Designing a minibinder for a bacterial carrier domain-containing protein

The site on this bacterial carrier domain-containing protein poses a mixed chemical problem. Its helices and loops place hydrophobic side chains, which favor burial, beside acidic and polar ones, which need water or a suitable partner.

Target sequence: MNKQHVIDDLYLIMKDDMQLPHMDQFHANARLNQDLYLDSVQFLQLLLNLELKKGYNIPDDALSGEAFVSVDSLAEFLLSLQQEAV

Starting binder, 75 residues: QSKSYRLRKIPMPYEDEDGEVEVTNLFLVVDGKIYEVAPLKGDIHPPSATPVSDDVVDVYFIDKNGKEHTTRVRV

This is the structural model for those sequences.
Amino acid sequence: MNKQHVIDDLYLIMKDDMQLPHMDQFHANARLNQDLYLDSVQFLQLLLNLELKKGYNIPDDALSGEAFVSVDSLAEFLLSLQQEAV
Amino acid sequence: QSKSYRLRKIPMPYEDEDGEVEVTNLFLVVDGKIYEVAPLKGDIHPPSATPVSDDVVDVYFIDKNGKEHTTRVRV
């Protein structure tokens, strides 16, 4: 698993499972709130779908505000969580 | 059969007139359904959830000032 794999998973979940609007604005540097219009509920839904449908490990208290900035920052954060599972 | 209860803290950056602050949104997740508990500014000590009945959960947390809170959520 690499960062691009995580970005691809984010796109698929947001587009296909959540059916979010504005997916033509999706790219690595897109800001989750300002460009893609995710609020806290939708962000939580994204994380839950990643866990349930893609098998991601996302501990309940692991998130920081930095993870919610952009597609790239979220992907990098999620990738780091998968590589720390021992 | 018992329900699965998870508490999730979602920190989000928020900008007000005095600059950027972080808002912590506390959610209760029950069998994949999301319930908002507390959109608070600042830290929330580790919260806990106590089922009161089949459709009611009490969510307990302590704010950054040490004040205790219990919020009743119908699920």

Every structure is computed and every effect comes from comparing predicted interfaces, so nothing here is measured. Mutations are always in the binder, and each trial is built on and compared with the best design so far, initially the starting design.

1. What does V29->K, in strand 2, do to the design? Result: It underperforms the starting design in silico by a wide margin. Binder V29 rests against target L48, whereas with lysine the binder cannot be placed reliably. A charged side chain is probably a poor partner for this hydrophobic patch. Valine stays.

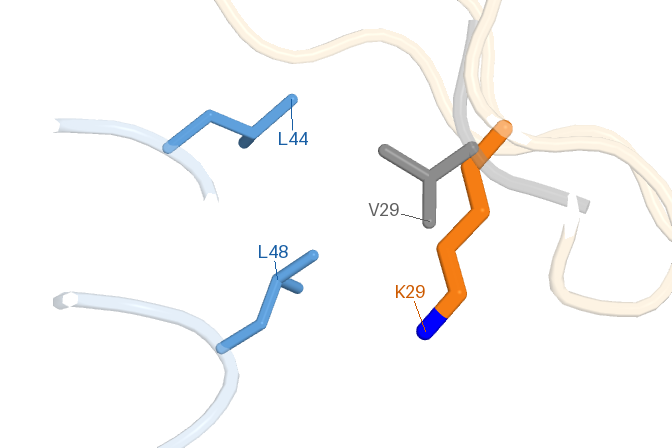
V29->K beside target L44 and L48, with the old side chain gray, the new one orange and target residues blue. Only one of the repeated predictions is pictured each time, with dashes for its possible hydrogen bonds; the description keeps to bonds found in a majority of the models.

2. How does L7->V, in strand 1, fare? Result: The two designs are about level in silico. Both leucine and valine only graze target D60, so the swap appears to matter little, although binder I34 loses its contact with target Q45. The mutation is not kept.

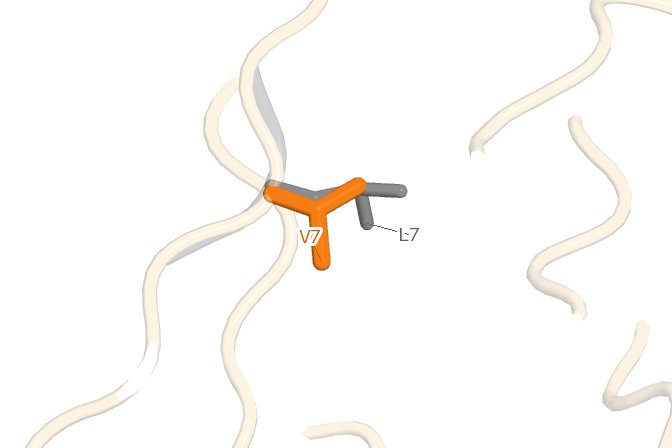
L7->V, with no target residue near enough to draw.

3. What follows from R6->D, in strand 1? Result: Performance in silico is essentially unchanged. Arginine forms salt bridges with target E51 and D60, while aspartate has no stable partner. Binder R8 and M12 also lose contacts, but binder E22 gains a hydrogen bond to the backbone of target G65. The lost bridges may be dispensable here, or offset by that gain. R6 stays.

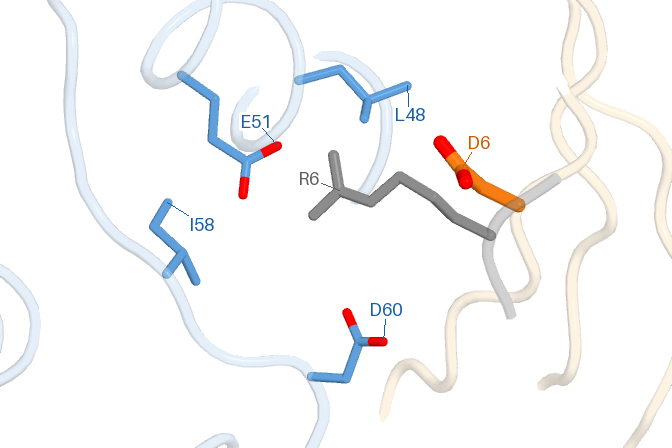
R6->D with target L48, E51, I58 and D60.

4. What is the effect of I10->Y, in strand 1? Result: The mutant underperforms in silico and is dropped. Isoleucine sits against target S40, F43 and L44, and tyrosine leaves the binding arrangement uncertain. Its larger, hydroxyl-tipped ring may not fit a space that suits an aliphatic side chain.

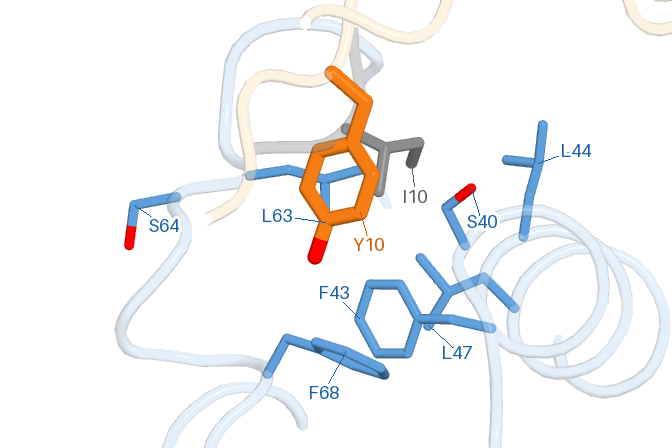
I10->Y among target residues including S40, F43 and L44.

5. How does the loop mutation G32->Y compare? Result: It roughly matches the starting design in silico. Glycine scarcely reaches target L48, whereas tyrosine lies against it. An added hydrophobic contact thus need not improve the prediction, and glycine is retained.

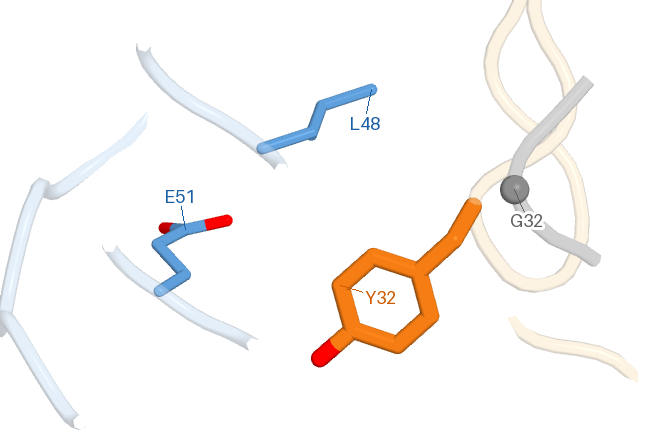
G32->Y near target L48 and E51.

6. What happens with R6->Y + I10->S + I34->Y, in strands 1 and 3? Result: The combination greatly underperforms in silico and is discarded. Beforehand, binder R6 pairs with target E51 and D60, and the two isoleucines cover target S40, F43, L44, Q45 and L48. Afterward, no dependable complex emerges. Disrupted hydrophobic packing is a plausible cause, but no single mutation can be blamed.

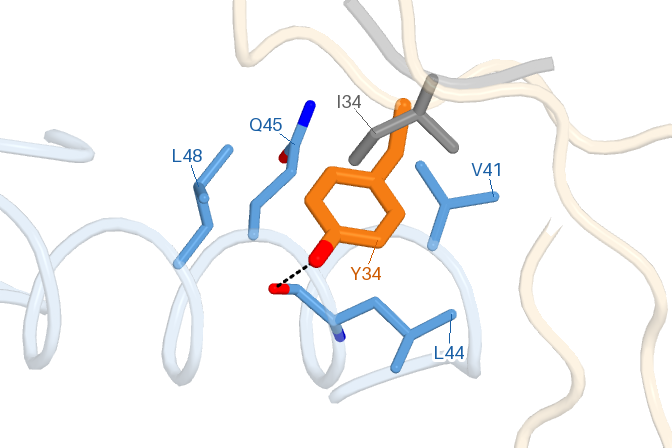
I34->Y with target V41, L44, Q45 and L48.

7. What does T71->Q, in strand 6, change? Result: It makes no appreciable difference in silico. Neither polar side chain holds a contact with the target, which is consistent with a position outside the interface. The starting design remains the best design so far.

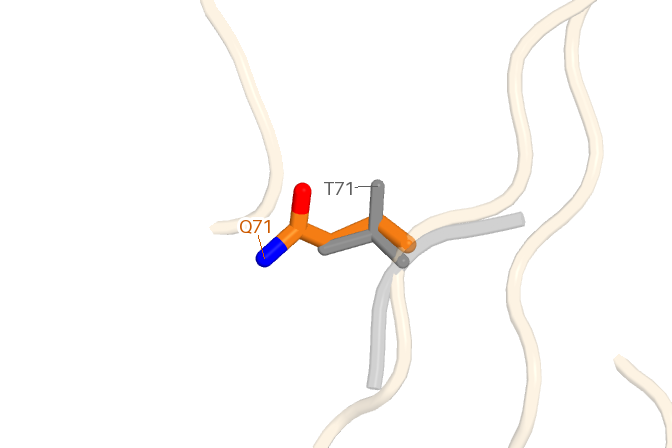
T71->Q, with no target residue within drawing range.

8. How does S2->P + R8->M + E20->V fare? Result: It outperforms the starting design in silico, and all three mutations are carried forward. In strand 1, R8 touches target L44 and D60, forms salt bridges with E51 and D60, and hydrogen-bonds to the I58 backbone. Methionine keeps only the L44 contact. Binder P11, M12 and P13 gain target F68, F43 and V69, respectively, while M12 loses target D39. Binder positions 2 (loop) and 20 (strand 2) have no lasting contacts before or after. Nonpolar packing may outweigh the lost polar bonds, though the credit cannot be divided among the mutations.

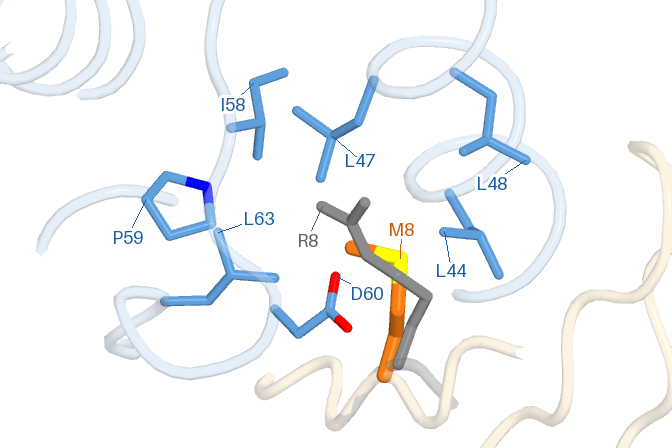
R8->M among target residues including L44, I58 and D60.

9. What comes of M12->F, in strand 1? Result: In silico, the mutant outperforms the best design so far and replaces it. Methionine contacts target S40 and F43, and phenylalanine adds L32, N33, L38 and D39. Binder Y14 now meets target D39 and hydrogen-bonds to the side chain and backbone of S40. Binder I10 loses target S40, and binder E15 loses a salt bridge to target R31. The rigid ring probably fills this partly hydrophobic hollow more completely.

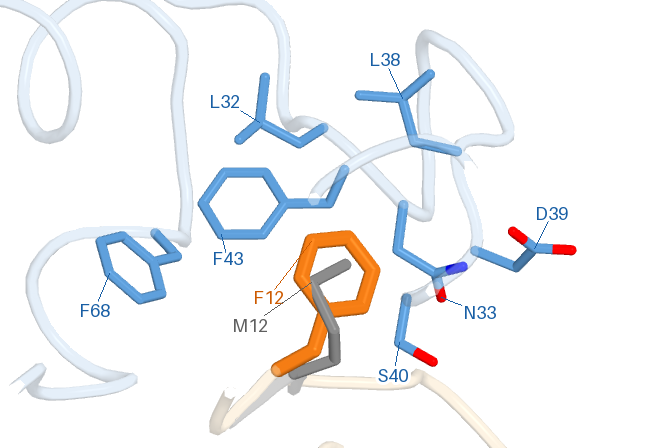
M12->F with target L32, N33, L38, D39, S40, F43 and F68.

10. How does the design respond to F27->I, in strand 2? Result: It underperforms sharply in silico. Phenylalanine spans target S40, V41 and L44, but with isoleucine the binder finds no convincing placement. Hydrophobicity alone seems insufficient, perhaps because this helical surface needs the ring's breadth. F27 stays.

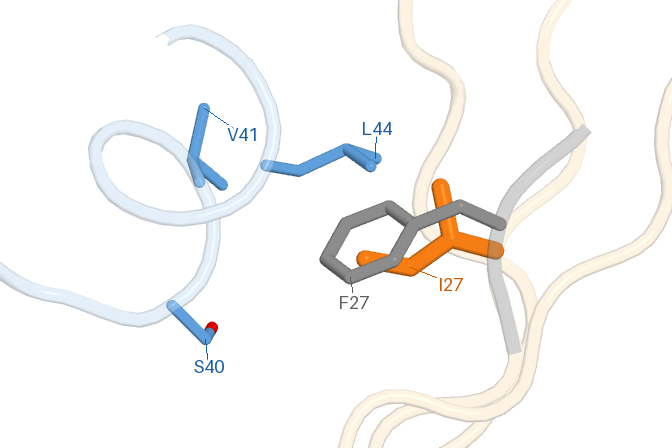
F27->I beside target S40, V41 and L44.

11. What is the effect of F12->W, in strand 1? Result: Tryptophan underperforms phenylalanine in silico and is not kept. It retains the same target partners, adds F68 and hydrogen-bonds to the L38 backbone. However, binder I10, P11 and P13 lose target L44, L63 and V69, respectively. The larger ring may gain its contacts by displacing the surrounding strand.

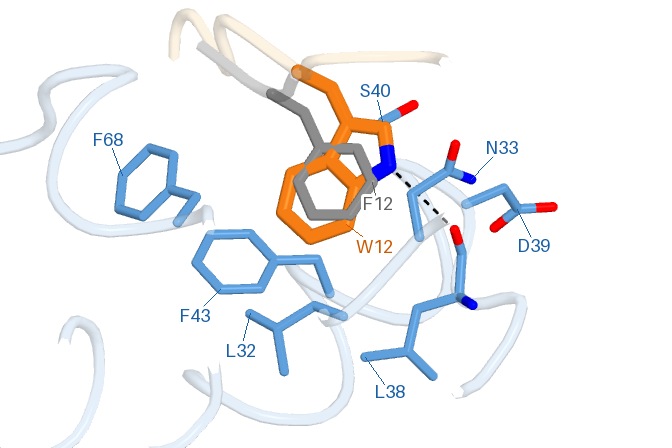
F12->W among target residues including L38, F43 and F68.

12. What does L7->N, in strand 1, do? Result: The design underperforms heavily in silico, so leucine stays. Leucine merely brushes target D60, yet asparagine yields no reliable complex. That contact does not explain the loss. Since valine is tolerated in trial 2, the binder may need a hydrophobic residue here to support its own fold.

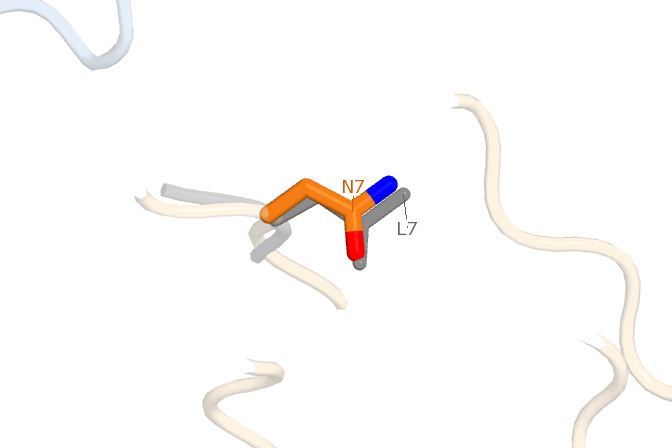
L7->N, with no target residue close enough to show.

13. How does L7->V + M8->R + E15->A, all in strand 1, compare? Result: This set underperforms by a large margin in silico and is dropped. Valine still skims target D60. Arginine keeps methionine's contacts with target L44 and D60 and adds salt bridges to E51 and D60. Alanine preserves the backbone hydrogen bond to target N33 and the contact with Q34. These contacts leave the decline unexplained. The cost of partly burying arginine would fit trial 8, but neither trial isolates it.

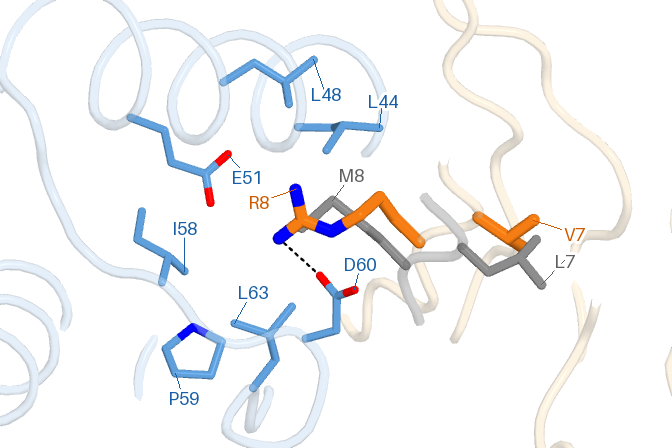
M8->R + L7->V with target residues including L44, E51 and D60.

14. What follows from K9->F, in strand 1? Result: In silico, it underperforms the best design so far. Lysine lightly touches target D60, D61 and L63, and phenylalanine only skims D60 and L63. A positive charge may suit this acidic loop better than a ring with little to bury against. K9 stays.

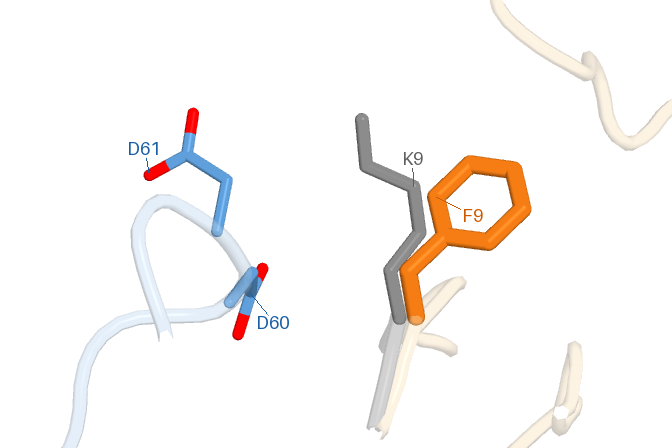
K9->F near target D60 and D61.

15. What happens with the loop mutation H45->L? Result: The leucine variant outperforms in silico and becomes the best design so far. Neither histidine nor leucine makes a persistent contact with the target, so the interface offers no explanation. An effect on the binder's own conformation is possible.

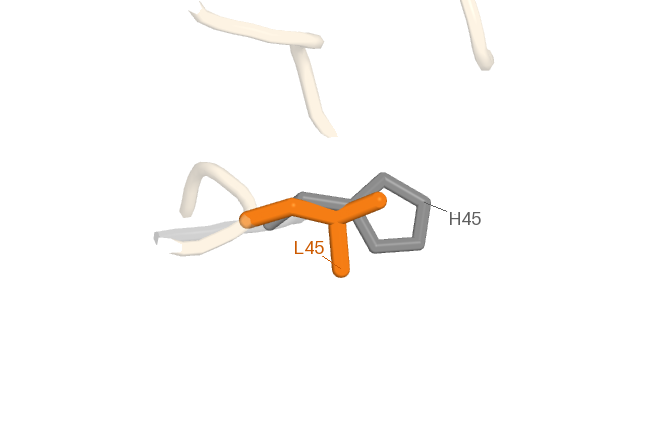
H45->L, with no target residue near enough to draw.

16. How does A49->H, in strand 4, fare? Result: It strongly underperforms in silico and is not kept. Neither residue engages the target steadily, but contacts shift elsewhere. Binder I10 trades target L44 for L63, binder F12 trades target L32 and L38 for F68, and binder N25 gains target S40. The bulkier histidine may indirectly alter how the binder sits.

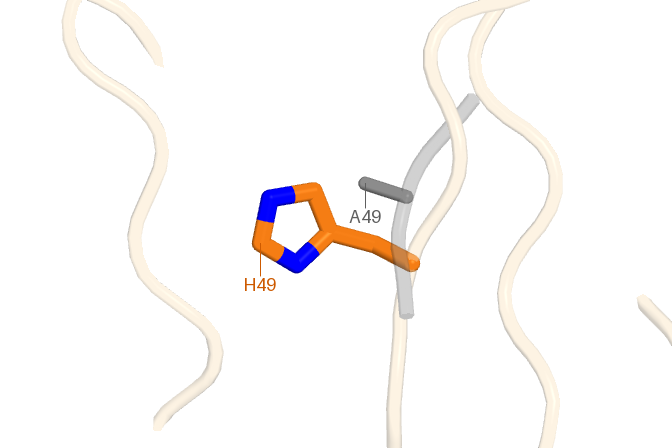
A49->H, with no target residue within drawing range.

17. What comes of R6->T + F12->I + I34->S, in strands 1 and 3? Result: Together they underperform severely in silico and are discarded. Beforehand, binder R6 engages target E51, I58 and D60, binder F12 fills the hollow by target L32 and F43, and binder I34 covers target L44, Q45 and L48. The mutant has no trustworthy placement. Shrinking all three side chains probably removes too much interface, though their shares are unknown.

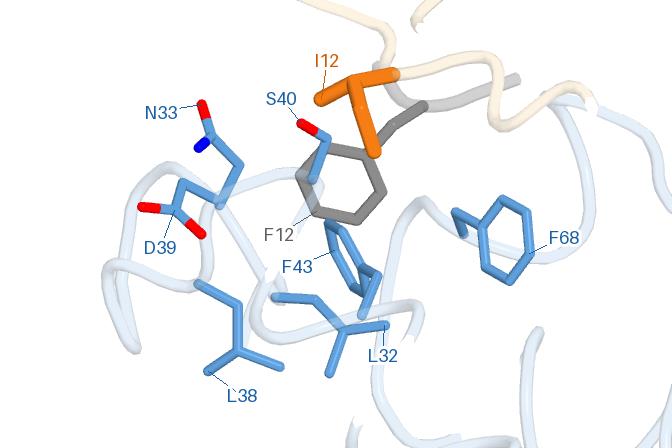
F12->I among target residues including L32, L38 and F43.

18. What does R6->A + I10->V + E15->D, all in strand 1, change? Result: The design underperforms in silico, and none of the three is kept. Alanine loses arginine's contacts with target E51, I58 and D60. Valine still meets target F43 and L44, and aspartate retains target N33 and Q34. Lost charge pairing or looser packing could contribute, but the neutral outcome of trial 3 cautions against blaming position 6 alone.

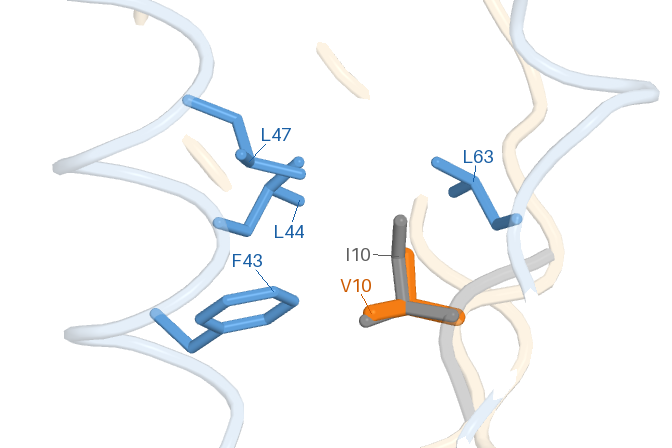
I10->V with target F43, L44, L47 and L63.

19. How does F12->S + P13->D + I34->F, in strands 1 and 3, compare? Result: It underperforms by a wide margin in silico and is dropped. Serine gives up all of F12's packing, and aspartate loses proline's contacts with target F68 and V69. Binder F34 keeps target L44 and Q45 but exchanges L48 for V41. Binder P11 and Y14 also lose contacts, while I10, N25 and V29 gain some. Loosening of strand 1 is a likely cause, although the mutations are not tested separately.

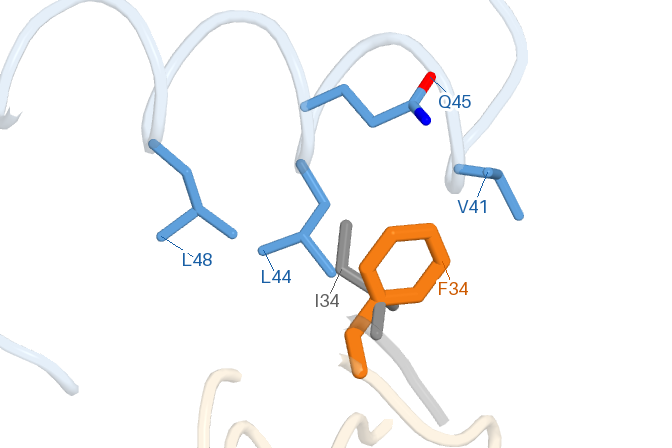
I34->F beside target V41, L44, Q45 and L48.

The best design overall comes from trial 15 and carries S2->P + R8->M + M12->F + E20->V + H45->L. It far outperforms the starting design in silico, and its interface is predicted with confidence.

Final sequence: QPKSYRLMKIPFPYEDEDGVVEVTNLFLVVDGKIYEVAPLKGDILPPSATPVSDDVVDVYFIDKNGKEHTTRVRV

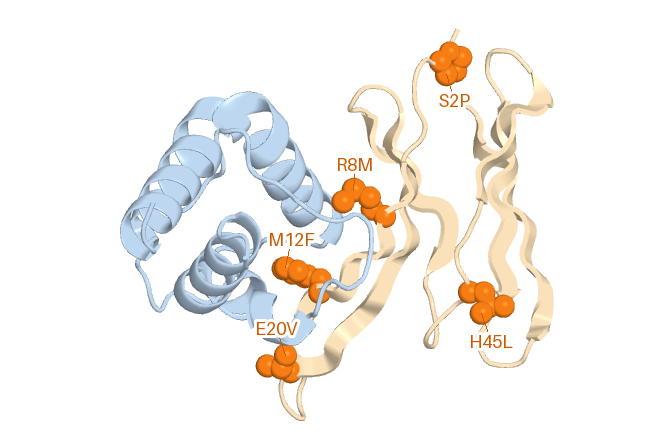
The final complex, with the target pale blue, the binder pale orange and side chains that differ from the start as orange spheres.

The predictions favor a largely hydrophobic interface led by binder strand 1. At position 12, phenylalanine suits the hollow around target L32, L38 and F43 better than methionine or tryptophan. Aliphatic binder I10 meets target F43 and L44, while binder P11 and P13 cover target L63, F68 and V69. Binder M8, aromatic F27 and aliphatic V29 and I34 cover the target helix bearing L44 and L48. Around this core, binder Y14, E15 and E22 hydrogen-bond to target S40, N33 and G65, respectively. Basic binder R6 and K9 lie by target D60, though R6 is replaceable in the starting design.

The predictions disfavor lysine at binder position 29, aromatic rings at 9 and 10, and loss of the ring at 27. Away from the main contacts, they favor hydrophobic residues at 7 and 45 and alanine over histidine at 49. Extra salt bridges or bulk do not reliably improve predicted binding, so the favored side chain is one that fills its own space while leaving its neighbors' packing intact.